Mutating a minibinder against a Chloroflexota protein

A tryptophan, flanked in its strand by a glutamate and a methionine, marked the binding site on the target, a gamma-butyrobetaine hydroxylase-like N-terminal domain-containing protein from Chloroflexota. Every structure and binding outcome here came from prediction, not measurement.

Target sequence: MTEKYPTFKELSLLPDGIHILWQDGHQAYYDYRFLRSQCGCAHCVNEMTGQRIVLLGDIRKEVEAVEWMQIGNYAVQFLWTDLHETGIYPFTLLRALCQCNQCKAK

Starting binder, 89 residues: SSERALRTMRRYFREVFNLALRLARALRAGDAREVMRILREAERTFRKAVRIARRYPGNSEITETFRRTRRLHREIVLLVERFLRALAQ

This is the structural model for those sequences.
């Protein structure tokens, strides 16, 4: 294995959000609506300008992830209750969104 | 062997997960024929998953993967039922 992306040890779907325990010990929590708002697919982000098409205000407050599936060795896909199906989250994106004290200090 | 059965159960989980993604697209498009095709495919895969789970009831990894597969199948059924009720109105 020569993958250079960060990897997680555990991913849990909690009532209010997603918890990831990263292989290096970092722990991240992502509110469902927030993580849904960070989708980088072509339906959510204009590929030419980088501007978001789907904004946080366009996403229902009740949105949740029903299940998750690892994609290759580099990403996770979620099944969302708003029926959005094109959202693949690279591990690098998920790690960049980490708000733990160690990640914030950088 | 139980190792092969686990690999097969994991494959069924991925198949049903992908069917749920296809279903989301079909529901947005209002494509009733595709919705029903997805439901039939999900039922066939789920029945195979049930058979494996019954054969290895003491294997915790197989049982946990089956539970997640069953949860996805249940979600597919609920979404299709909701869709069909909306069409009847």

Helix 1 of the binder lay across the target from M69 to the loop residues L83 and E85. Helix 3 met target V66, E67, W68 and L83. This design served as the initial running best.

Step 1 gave the binder R68W, which was predicted to make it bind far worse. On helix 3, the arginine had packed against target E67 and W68, forming a salt bridge to the first and a hydrogen bond to the backbone of the second. The variant could not be placed reliably, plausibly because tryptophan cannot reproduce that polar pairing.

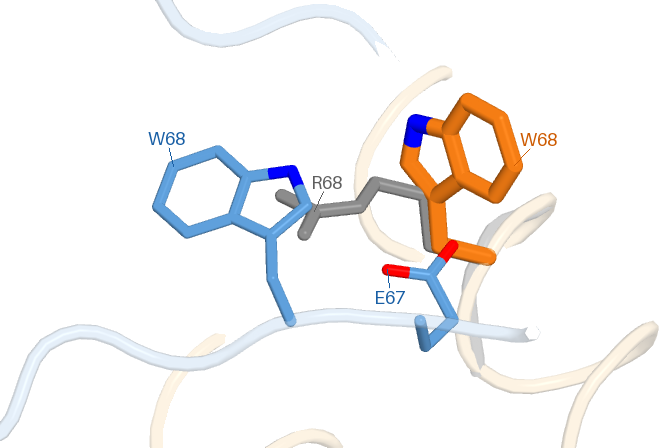
R68W overlaid on the earlier pose, with the old side chain gray, the new one orange and target E67 and W68 blue. Each close-up shows one of several predicted models, with close polar atoms joined by dashes; the text goes by what most predictions agree on, which may be fewer bonds.

In step 2, the R28Y and R71T variant's predicted affinity fell sharply. Binder R28 had hydrogen-bonded to the target L83 backbone and paired with E85, while R71 only grazed V66 and E67. No dependable complex emerged. Losing the loop contacts seemed the likelier cause, though the mutations were not separated.

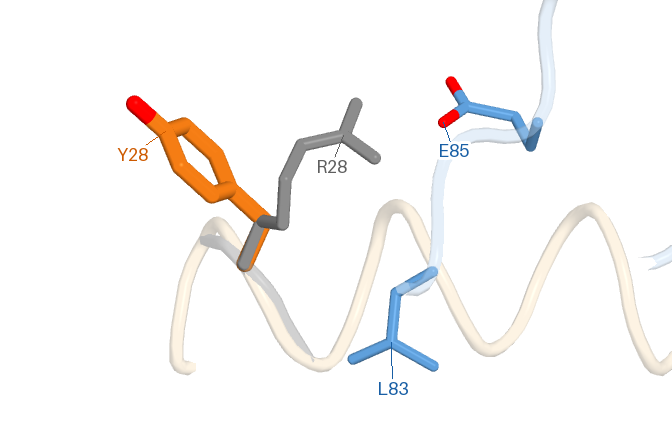
R28Y overlaid on the earlier pose, beside target L83 and E85.

Step 3 evaluated E75F, and the result was a tighter predicted binder than the running best. The helix 3 glutamate had touched only target V66, whereas phenylalanine also reached L79 and L83. A ring probably suited this hydrophobic patch better than a charged group. E75F was carried forward.

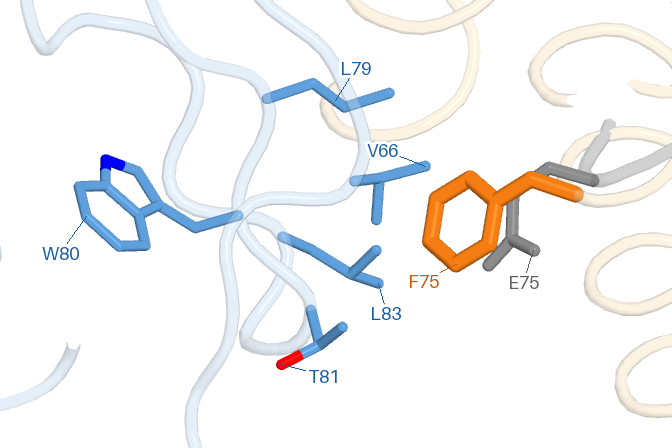
E75F with target V66, L79, W80, T81 and L83.

The F17N variant of step 4 was expected to bind far less tightly than the running best. From helix 1, the phenylalanine had spanned target E67, W68, M69, Q77, F78 and L79. Small, polar asparagine presumably could not cover that strand surface, and the binder's placement became uncertain.

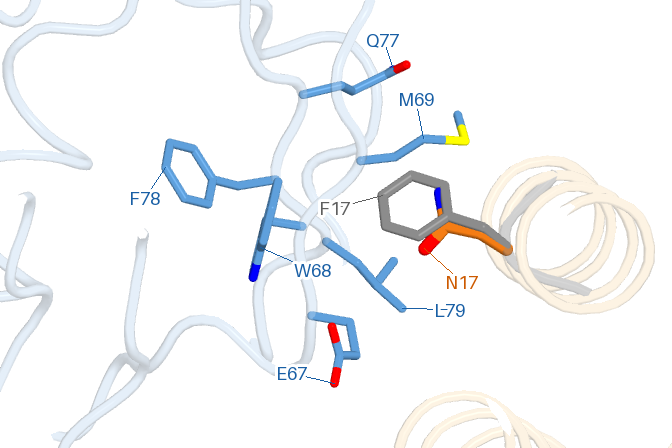
F17N overlaid on the earlier pose, against target E67 to M69 and Q77 to L79.

Given R25N and R71V in step 5, the binder was predicted to bind worse. In the running best, R25 rested on target E85 and R71 formed a salt bridge with E67. Both replacements scarcely reached the target, suggesting that long, positive side chains suited these acidic residues.

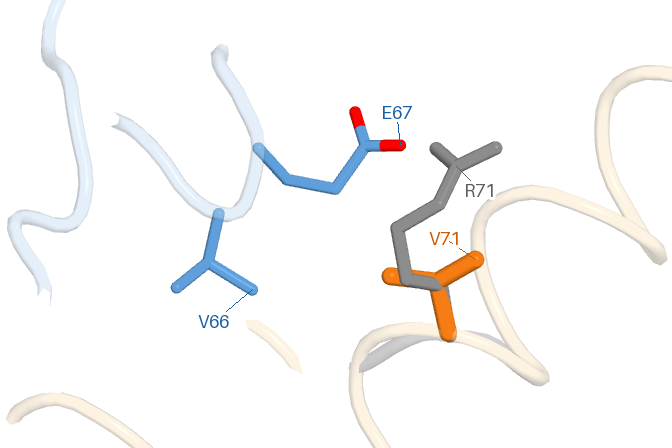
R71V near target V66 and E67.

In step 6, the F75H variant's computed affinity was roughly maintained. Histidine kept target V66 but lost L79 and L83, while binder L27 picked up L83. A ring against V66 may therefore have mattered more than the reach to the leucines. F75 stayed.

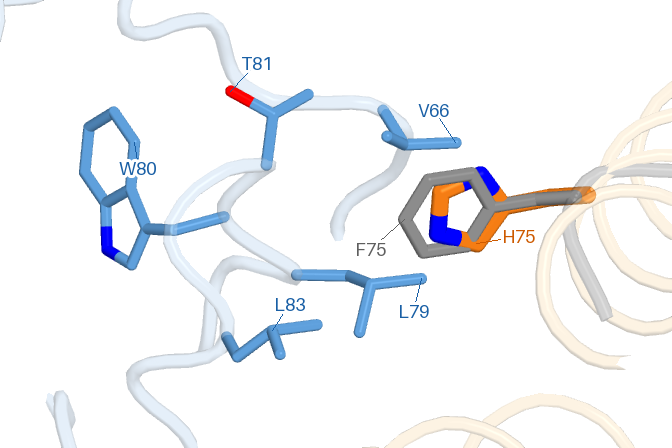
F75H with target V66, L79, W80, T81 and L83.

Step 7 tested binder L79F, giving a design modelled as about as tight as the running best. Either side chain rested on target L83, so the extra bulk apparently added little. Elsewhere, binder L21 and L27 gained contacts while F17 and A20 lost some. The leucine was retained.

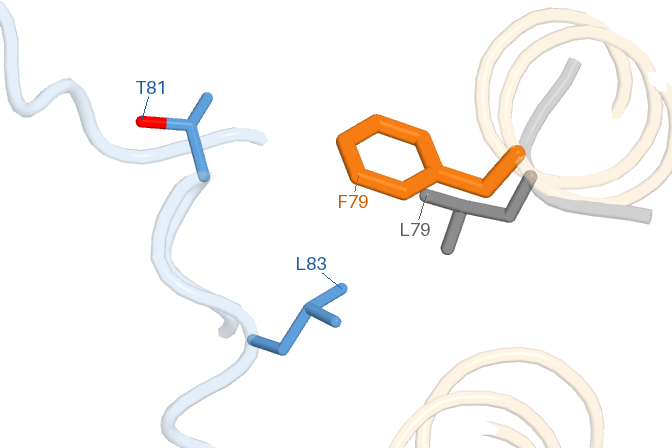
Binder L79F beside target T81 and L83.

The A24V and L72H variant of step 8 was expected to bind much less tightly. Valine kept alanine's contact with target L83, and histidine added V66 and L79 to leucine's contact with E67. However, binder F17 and A20 lost target L79, and R25 lost E85. The pair may have unsettled helix 1.

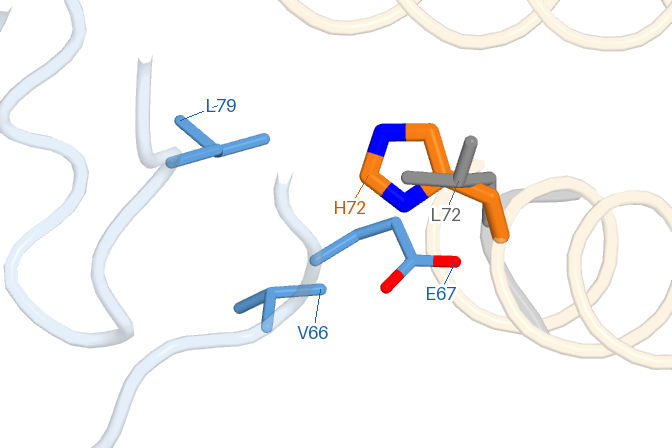
L72H with target V66, E67 and L79.

With F13I and R14L in step 9, the binder was predicted to bind worse. Both helix 1 positions still met target M69, but position 13 lost E67. Binder F17, A20 and R25 also shed contacts, although L21 gained target L79. Isoleucine perhaps covered the strand less well than a ring, but R14L could have contributed.

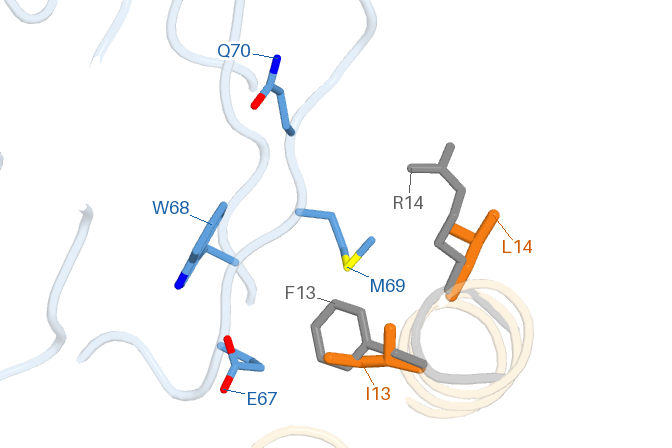
F13I and R14L along target E67, W68, M69 and Q70.

In step 10, the A20E and R25M variant's predicted affinity dropped steeply. Glutamate took alanine's place against target L79, and methionine largely gave up arginine's contact with E85. Binder F17, A24 and F75 lost packing too. A charge pressed against leucine was a plausible cost, as was the missing positive charge near E85.

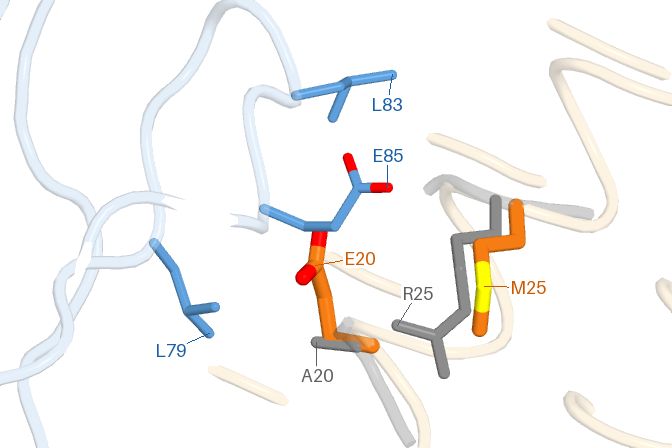
A20E and R25M with target L79, L83 and E85.

Step 11 evaluated A24I with R28K, and the modelled binder was tighter than the running best. Isoleucine extended alanine's packing on target L83 to E85. Lysine kept the E85 salt bridge and made a hydrogen bond to the L83 backbone, which arginine had shown at the start but not in the running best. Binder F75 lost L83. A closer fit to the loop probably explained the gain, and the mutations were carried forward together, their separate shares unknown.

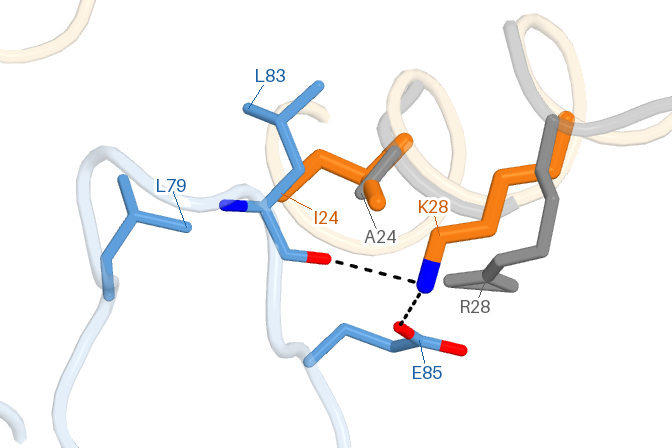
A24I and R28K with target L79, L83 and E85.

The N18I and L72H variant of step 12 was expected to bind less tightly than the new running best. Position 18 only brushed target M69 before and after. Histidine kept target E67 and added L79, and binder L21 gained Q77, so the contacts did not explain the decline.

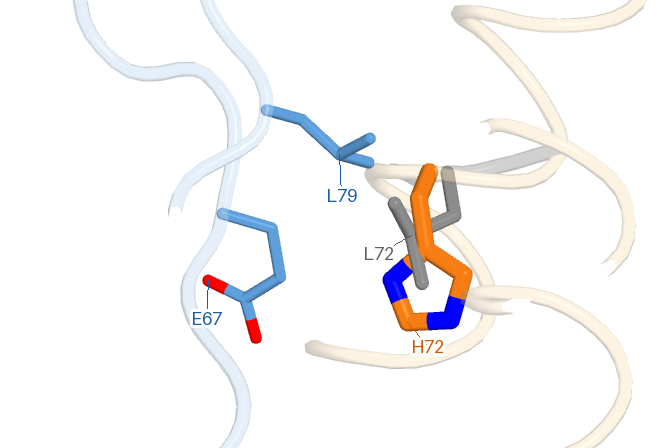
L72H beside target E67 and L79.

Given F13L and R25N in step 13, the binder was predicted to bind far worse. Leucine held target M69 but lost E67, and asparagine hardly reached E85. Binder R14 gained a hydrogen bond to the Q70 backbone, but K28 lost its bond to L83 and A20 left target L79. Helix 1 may have loosened at both ends of its contact surface.

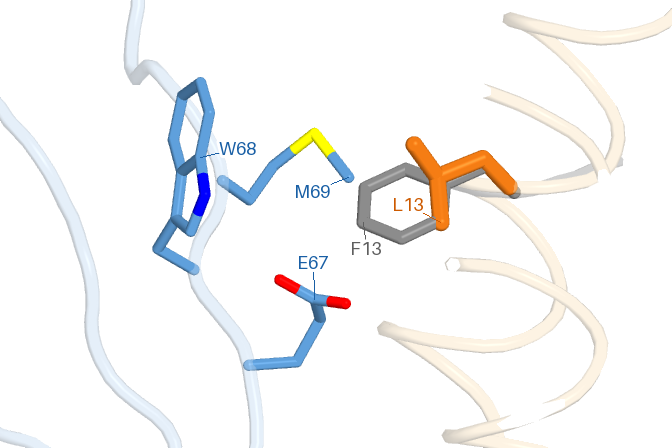
F13L with target E67, W68 and M69.

In step 14, the F75R variant's computed affinity decreased. Arginine kept target V66 but lost L79, while binder K28 gained packing on L83. As with the original glutamate, a flexible, charged side chain seemed less suited to this patch than a ring.

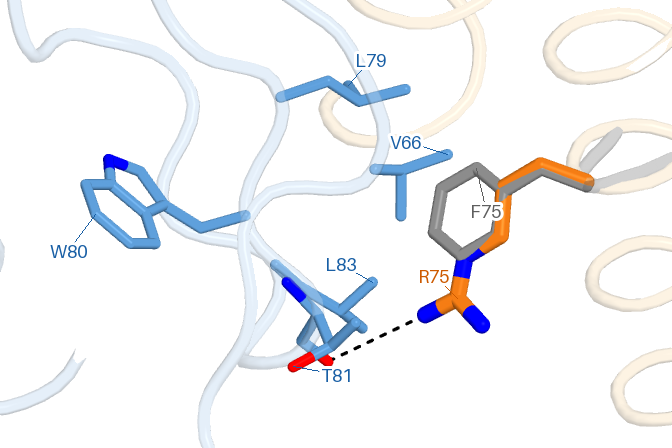
F75R with target V66, L79, W80, T81 and L83.

Step 15 examined E64Q, and the result was predicted to bind about as tightly as the running best. Neither residue made lasting contact with the target from this helix 3 position, which probably explained the indifference. E64 stayed.

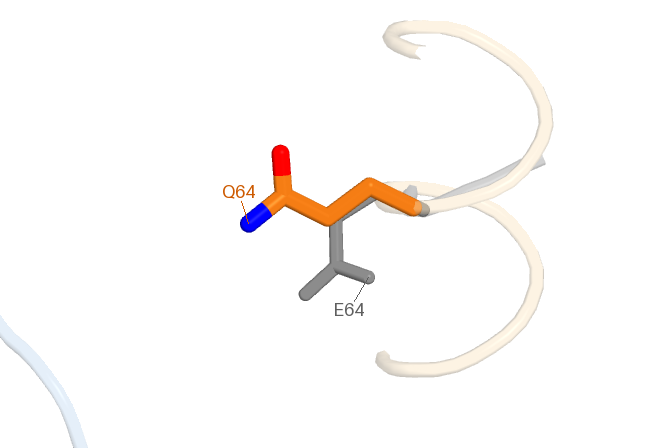
E64Q, with no target residue near enough to draw.

The F17I and F75L variant of step 16 was expected to bind far less tightly. Binder F17 had covered target E67, W68, M69, Q77 and L79, and F75 had covered V66 and L79. No trustworthy binding arrangement was found, suggesting that hydrophobicity alone could not replace both rings.

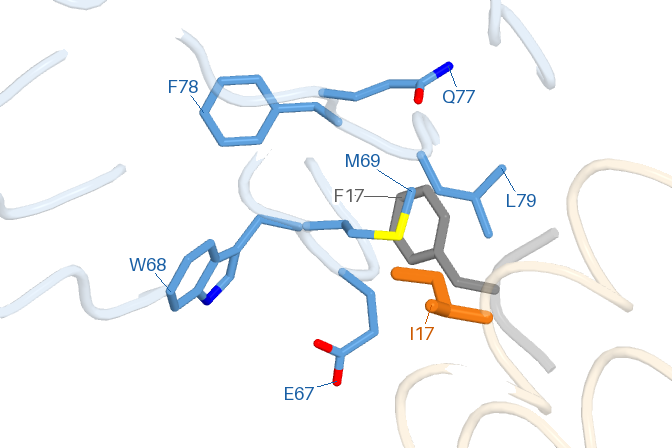
F17I overlaid on the earlier pose, against target E67 to M69 and Q77 to L79.

With F17N and K28N in step 17, the binder was predicted to bind far worse. The mutations removed both the ring on the target strands and the lysine that bonded to L83 and E85, and the model settled on no clear placement. F17N alone had been similarly damaging in step 4, so the effect of K28N remained unknown.

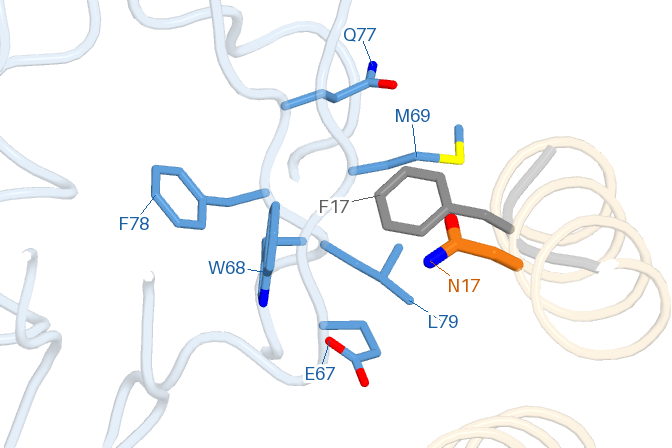
F17N overlaid on the earlier pose, with target E67, W68, M69, Q77, F78 and L79.

The overall best was the step 11 design, carrying A24I, R28K and E75F. It was predicted to bind far better than the start, with a confidently modelled interface.

Final sequence: SSERALRTMRRYFREVFNLALRLIRALKAGDAREVMRILREAERTFRKAVRIARRYPGNSEITETFRRTRRLHRFIVLLVERFLRALAQ

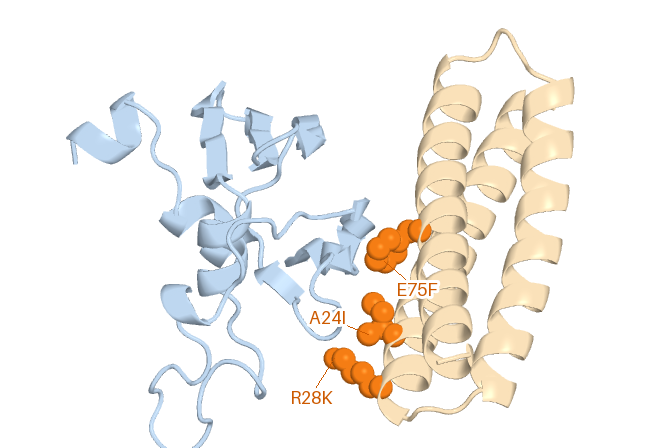
The final complex, with the target pale blue, the binder pale orange and the mutated side chains as orange spheres.

Taken together, the predictions favored aromatic rings over the target's strands and positive side chains beside its glutamates. Binder F17 lay at the center of the strand surface, and R68 engaged target E67 and the W68 backbone. A single mutation at either was very costly. Position 75 did best with a ring against target V66, either phenylalanine or histidine. At the L83 and E85 loop, the favored pair was a branched hydrophobic I24 with a positive K28.

Keeping binder F13, A20, R25 and L72 was also favored, though only on evidence from paired mutations, while E64Q and L79F made little difference. The predictions argued against shrinking F17, placing glutamate or arginine at 75, putting histidine at 72 in either pairing tried, and stripping positive charge from the positions facing target E67 and E85.